Biochemist: An asparagine in one of the target's strands meets both the sheet and the helix of a 64-residue minibinder. The target is a clan AA aspartic protease from Eubacteriales.

Its sequence is: MRIEHRDGLLFTSIKITYKGNSKIINDVVIDTGAATSIIAYDAVEDMGIHVEAGDRIMEYCSADGKKYNGFIKKLNEIKIGSQSINDIEIDFGTIDNSGQIKASIGLDILTKVGAVIDLKNFDFIVN

The starting binder is: MPKKKVLALLTPSGKYLDVEWETKEGPRYLVLPLTMSEERIEETVRIVVHNYEPGAEVLFRVVN

Here is the predicted structure of the unmutated complex.
């Protein structure tokens, strides 16, 4: 699977499925420094993924020292290259205010799919 | 019991709306895209605020 190296970051694409609707999300950062993955709210608003009453609300502290809120949804599927994870809980919230990053895939997913990042060939290999 | 009231301050910033309100443990923040409808924004903020103050009446004020 191809990685785009730009702006000091490694970008790829993922496919998500929620309540029978699928979407390809581009501008996804691969972030081995992040413990958890997050999808930007504005990347999925058009899929009908919104916070709903009863959803688990999470807090995270940004580098600015402010405590932000996000919410957790269970996706039917997240597909990364040839690998799929079914029935996975993913955090949704704000990643940056520029809108250039639509998701960040962290170690929670990278380790689950056994990801190999080939920085010589800019390949993302999942087993 | 009387409803509690929570004031949510809305500050437009670029393509986004910054939302701030107070809780017992300090301020909390939410950032929403300005492309969201007003109704969706208000519903989203109410649900998130209700995580801290269930059933509260949420009042909205735009800050320039």
């Amino acid at each position: 699977m191809r990685i785009e190296h730009r702006d000091g970051l490694l970008f790829t694409s993922i496919k998500i499925t929620y309540k029978g609707n699928s979407k390809i999300i581009n501008d996804v950062v691969i972030d081995t420094g992040a413990a958890t993955s997050i999808i930007a709210y504005d990347a999925v608003e058009d899929m009908g993924i919104h916070v709903e009453a009863g959803d688990r609300i999470m807090e995270y502290c940004s580098a600015d020292g402010k405590k932000y809120n996000g919410f957790i949804k269970k996706l039917n599927e997240i597909k990364i290259g040839s690998q799929s994870i079914n029935d996975i809980e993913i955090d949704f919230g704000t990643i940056d205010n520029s809108g250039q990053i639509k998701a960040s895939i962290g170690l929670d997913i990278l380790t689950k799919v056994g990801a190999v990042i080939d920085l010589k060939n800019f390949d993302f290999i999942v087993n | 019991m009387p409803k509690k009231k929570v004031l949510a301050l809305l500050t437009p910033s670029g393509k986004y709306l910054d939302v701030e309100w107070e809780t017992k443990e300090g301020p909390r923040y939410l950032v929403l895209p300005l492309t969201m409808s007003e109704e969706r924004i208000e519903e989203t903020v109410r649900i998130v605020v209700h995580n801290y103050e269930p059933g509260a009446e949420v009042l909205f004020r735009v800050v320039n």

Structural biologist: The complexes are modelled and the binding outcomes predicted from them, so neither is measured. Each candidate changes the template, meaning the best binder so far.

Biochemist: Binder Y16, in strand 2, hydrogen-bonds to target D42 and rests against N97. Does Y16F help, hurt or do neither?

Structural biologist: It is predicted to be neutral, so the template stays. Phenylalanine loses the hydrogen bond but lies against target D42, N97 and G99, suggesting the hydroxyl is dispensable.

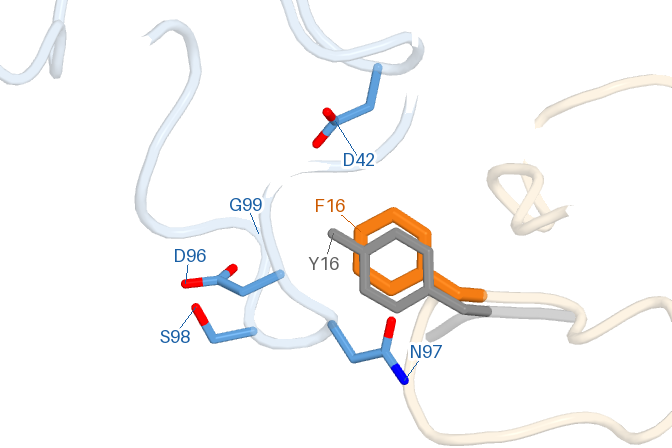
Y16F is shown near target D42, N97 and G99, with the old side chain gray, the new one orange and target residues blue. In every panel, a dashed line is a polar contact in that particular model; the text counts only contacts that most of the models share.

Biochemist: Loop residue P12 has no steady partner, V31 in strand 3 touches target Y68 and T94, and helical I47 covers target V51, E52 and A53. Is P12K with V31L and I47R an improvement?

Structural biologist: No, it's a predicted step backward. The pose is too uncertain to give contacts. Arginine may suit the patch around target V51 poorly, but no change is isolated.

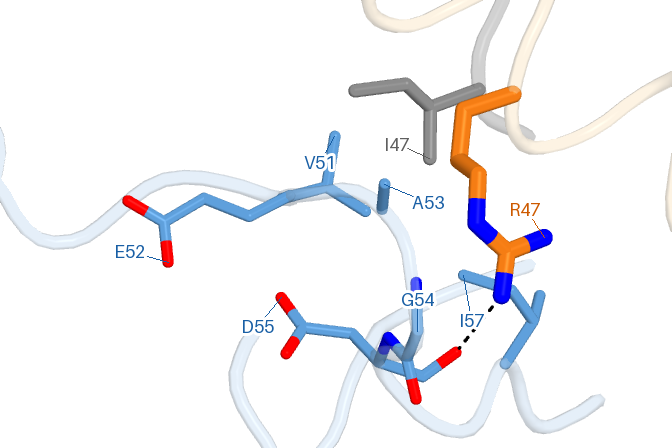
I47R is shown beside target V51, E52 and A53.

Biochemist: N51 in the binder's helix leans on target I57. Briefly, N51H and binding?

Structural biologist: It improves predicted binding and becomes the template. Histidine still touches target I57, while binder L30 gains contact with target N69. The ring perhaps covers the nonpolar isoleucine better than an amide does.

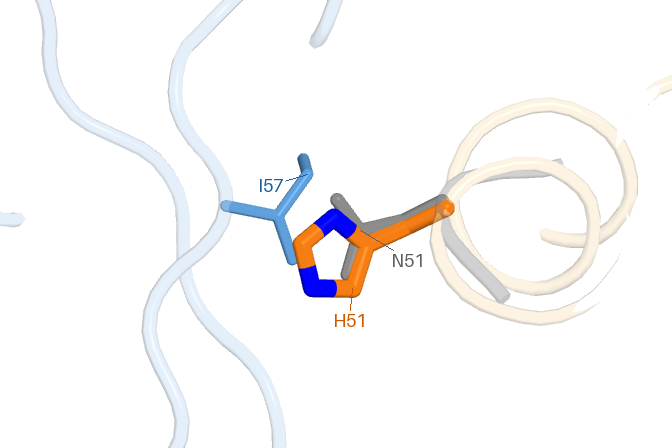
N51H is shown beside target I57.

Biochemist: Y16 contacts target D42, N97 and G99, L30 in strand 3 touches target N69, and helical Y52 hydrogen-bonds to target E59 and N69. Do Y16K, L30F and Y52E together damage binding?

Structural biologist: They do; predicted binding suffers badly, and no reliable pose emerges. Placing glutamate beside target E59 could cause repulsion, though the other changes may contribute.

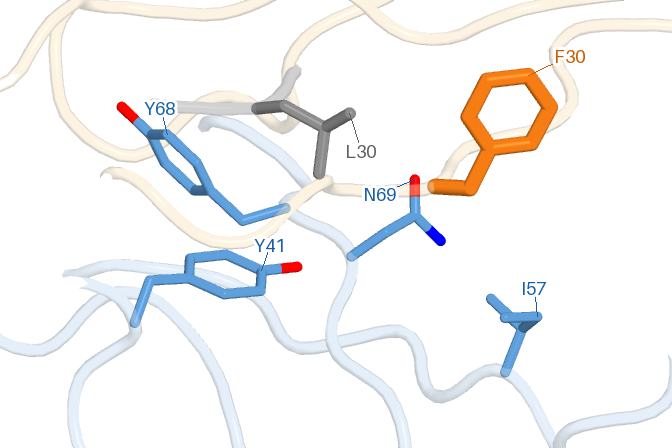
L30F, laid onto the earlier design's pose, is shown with target Y41, I57, Y68 and N69.

Biochemist: V31 sits against target Y68 and T94, and loop residue M36 against target E45. How does V31A with M36K change binding?

Structural biologist: It erodes predicted binding. Lysine forms a salt bridge with target E45, and alanine keeps target T94 but loses Y68. That lost nonpolar contact may outweigh the new charge pair.

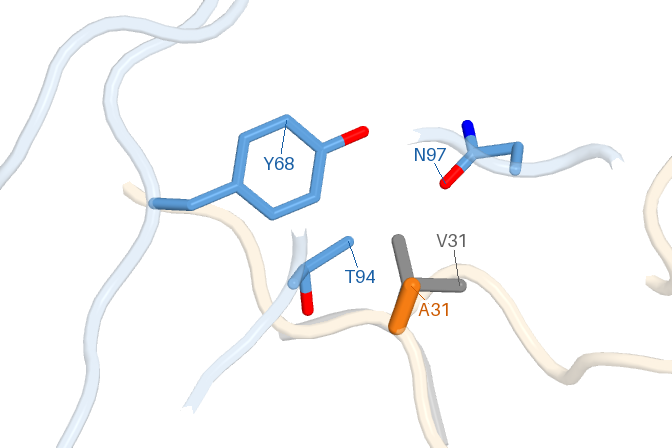
V31A is shown with target Y68, T94 and N97.

Biochemist: Y29 in strand 3 lies against target K66 and Y68, its backbone pairing with K67 and N69. How do you rate Y29A?

Structural biologist: It hurts predicted binding. The backbone hydrogen bonds and contact with target Y68 survive, but alanine no longer reaches target K66. Strand pairing apparently benefits from a substantial side chain here.

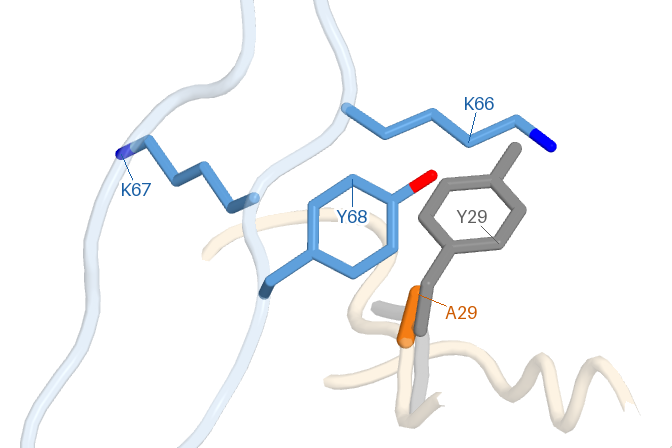
Y29A is shown with target K66, K67 and Y68.

Biochemist: L9 in strand 1 makes no consistent contact, and W21 in strand 2 grazes target N69. Does L9R with W21Y improve on the template?

Structural biologist: Yes, it's a predicted improvement, and both carry forward. Tyrosine hydrogen-bonds to target N69, while arginine finds no steady partner. The new bond is the likelier explanation, although neither change appears alone.

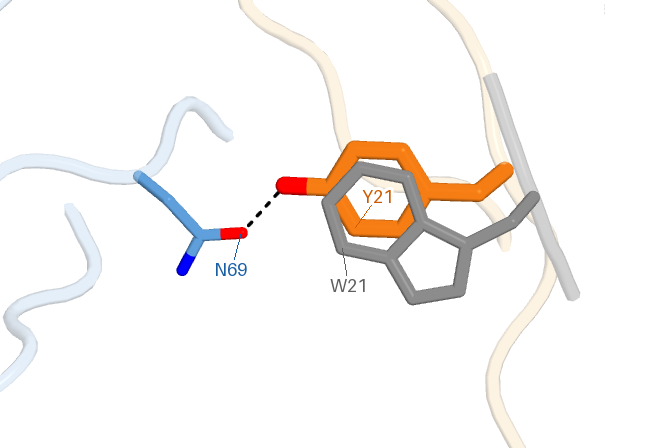
W21Y is shown beside target N69.

Biochemist: Helical R40 touches and hydrogen-bonds to target H50. In brief, what does R40E do?

Structural biologist: It impairs predicted binding. Glutamate holds no lasting contact, perhaps because it is shorter and brings negative charge near target E45.

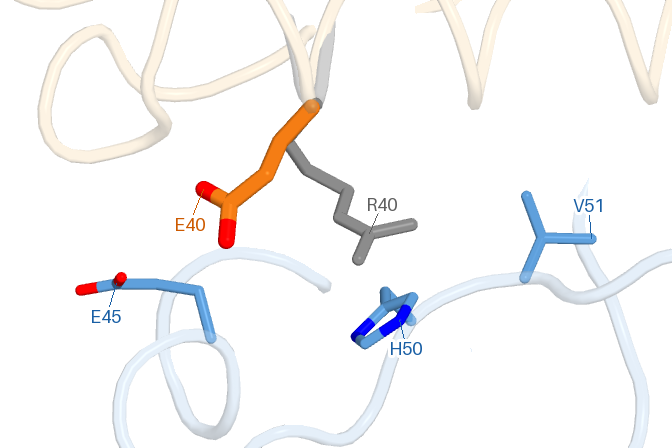
R40E is shown with target E45, H50 and V51.

Biochemist: Y16 bonds to target D42 and touches S98, L32 in strand 3 meets target Y41, and R40 holds target H50. Assess whether Y16H, L32I and R40W damage binding.

Structural biologist: They do; computed binding suffers. Histidine retains the bond to target D42 and tryptophan lies on target G48 and H50 without hydrogen bonding, while isoleucine loses target Y41. Either loss could matter.

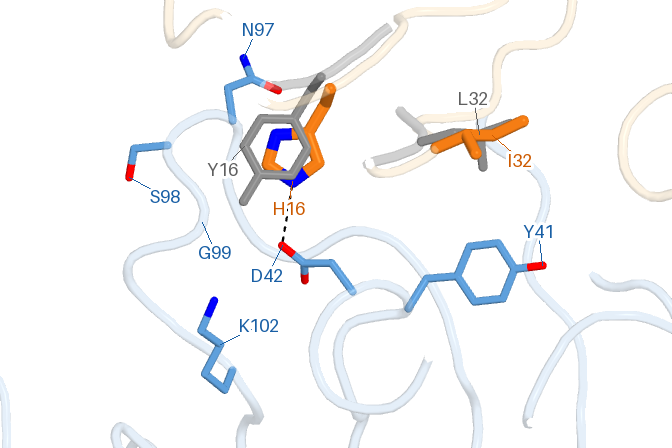
Y16H and L32I are shown with target Y41, D42 and S98.

Biochemist: R28 in strand 3 forms a salt bridge with target E59 but also lies against the similarly charged K67. How does R28V affect binding?

Structural biologist: It weakens predicted binding. Valine touches target K67, Y68 and N69 but cannot pair with E59. The salt bridge seems worth more than relief from repulsion.

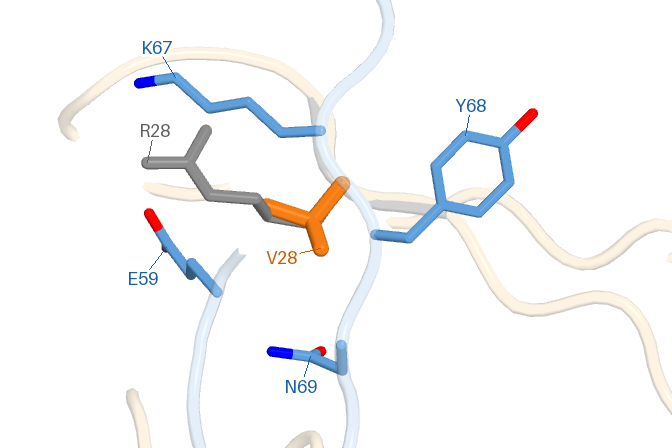
R28V is shown with target E59, K67, Y68 and N69.

Biochemist: Y16 contacts target D42 and S98, and P33 in strand 3 rests on target Y41 and D42. Is Y16L with P33K helpful, harmful or neutral?

Structural biologist: Harmful, by prediction. Leucine only brushes target D42, N97 and G99, while lysine touches target D42 and E45 but not Y41. Losing proline's rigidity or tyrosine's contacts might be responsible.

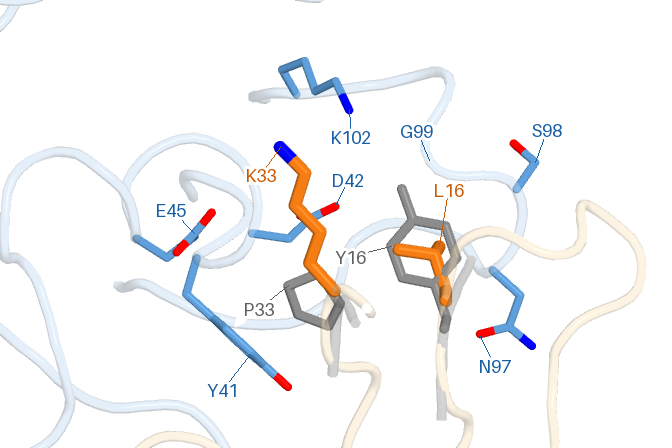
Y16L and P33K are shown with target Y41, D42, E45 and N97.

Biochemist: Y16 still bonds to target D42, D18 in the same strand hardly reaches target K66, and helical T44 touches target V51. Is Y16S with D18E and T44S an improvement?

Structural biologist: Yes, predicted binding improves, and all three enter the template. Glutamate forms a salt bridge with target K66 and a hydrogen bond to Y68. Binder S16 has no steady contact, and S44 only skims target Y41 and V51. Glutamate's extra reach is a plausible cause, but its contribution isn't isolated.

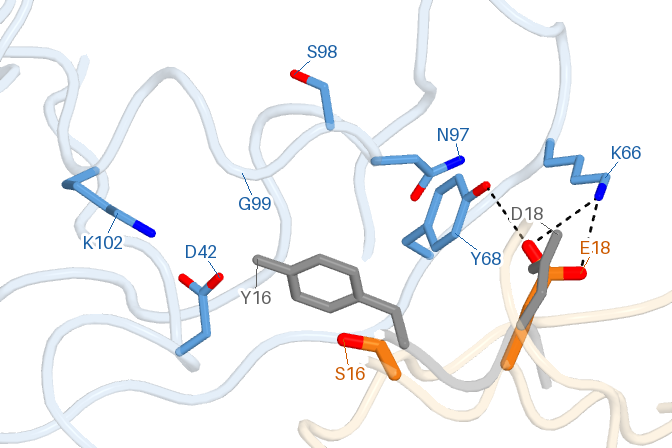
Y16S and D18E are shown with target D42, K66 and Y68.

Biochemist: Y29 lies against target K66 and Y68. Briefly, Y29F and binding?

Structural biologist: No clear effect is predicted, so tyrosine stays. Phenylalanine preserves those contacts and the backbone pairing. Given the alanine result, the ring appears to matter more than its hydroxyl.

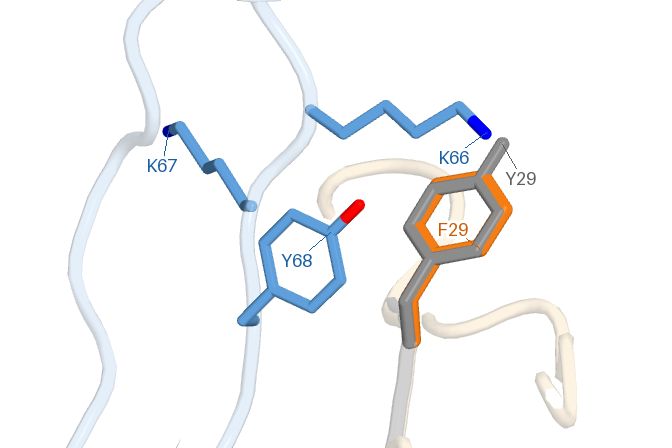
Y29F is shown with target K66, K67 and Y68.

Biochemist: Loop residue S13 grazes target N97, and Y52 hydrogen-bonds to target E59 and N69. Does S13A with Y52F damage binding?

Structural biologist: It does; modelled binding suffers. Alanine has no stable contact, and phenylalanine loses both bonds, scarcely reaching target N69. This hydroxyl probably matters, though S13A could share the blame.

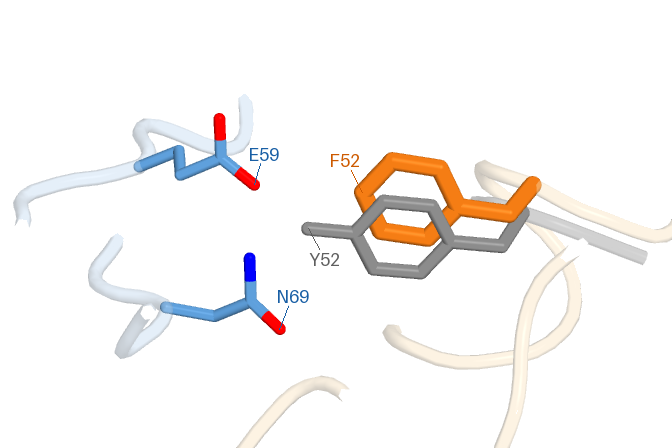
Y52F is shown with target E59 and N69.

Biochemist: Helical V48 nestles against target I57 and N69. How does V48H change binding?

Structural biologist: It erodes predicted binding. Histidine adds target V51 and G70, and binder Y52 shifts its packing from target N69 to E59. Meanwhile, binder E18 loses its bond to target Y68, and binder M36 leaves target Y41. A larger, more polar residue may disturb the surrounding fit.

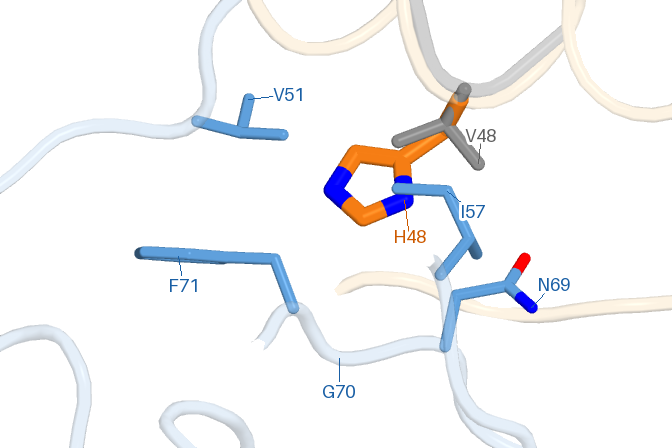
V48H is shown with target V51, I57, N69 and G70.

Biochemist: E18 engages target K66 and Y68, and Y21 bonds to target N69. How do you rate E18V with Y21F?

Structural biologist: The pair hurts predicted binding. Valine loses both partners, and phenylalanine merely brushes target N69. That suggests these polar links are useful, without showing which matters more.

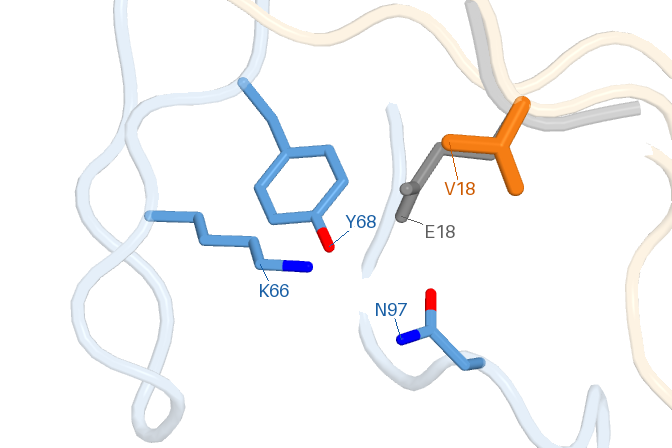
E18V is shown with target K66, Y68 and N97.

Biochemist: Y29 touches target K66 and Y68, V48 meets target I57 and N69, and H51 also touches target I57. Does Y29I with V48A and H51Y beat the template?

Structural biologist: No, it's a predicted step backward. Isoleucine keeps the old contacts and tyrosine adds a hydrogen bond to target I57's backbone, but alanine loses both partners. Binder E18 also loses its links to target K66 and Y68, and binder Y52 its bond to target E59. An underfilled position 48 is one possible cause.

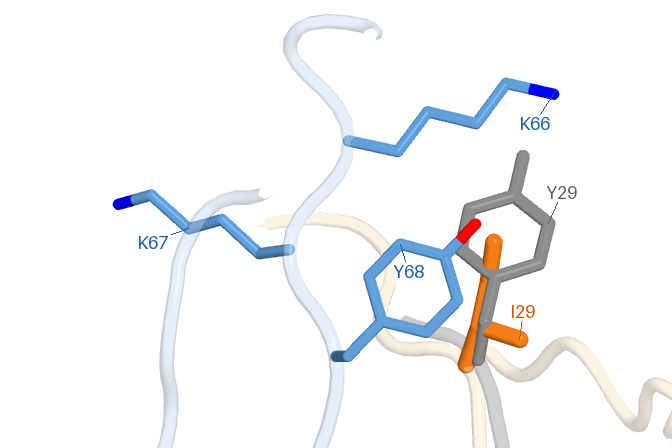
Y29I is shown with target K66, K67 and Y68.

Biochemist: Which design is best overall?

Structural biologist: The template carrying L9R, Y16S, D18E, W21Y, T44S and N51H, which is predicted to bind far better than the start.

Its sequence is: MPKKKVLARLTPSGKSLEVEYETKEGPRYLVLPLTMSEERIEESVRIVVHHYEPGAEVLFRVVN

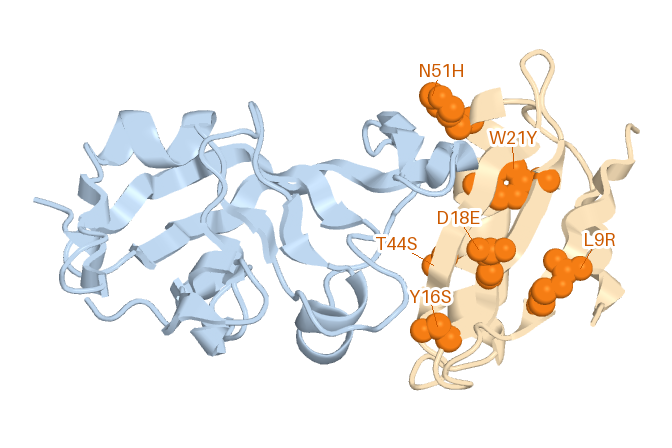
The whole final complex is shown with the target pale blue, the binder pale orange and side chains differing from the start as orange spheres.

Biochemist: What does this target want from a binder?

Structural biologist: The predictions favor a strand paired with target K67 and N69, with tyrosine or phenylalanine at binder position 29. Single changes support arginine at 28 for target E59, arginine at 40 for target H50, compact valine at 48, and histidine at 51 against target I57.

Combined changes suggest, less firmly, glutamate at 18 for target K66 and Y68, and tyrosines at 21 and 52 to hydrogen-bond with target N69. They also favor keeping the binder's nonpolar V31, L32, P33 and I47, whereas position 16 can do without its bond to target D42.

The predictions argue against reversing the charge at 40, removing it at 28, trimming 29 to alanine or crowding 48, and probably against removing the hydroxyls at 21 and 52.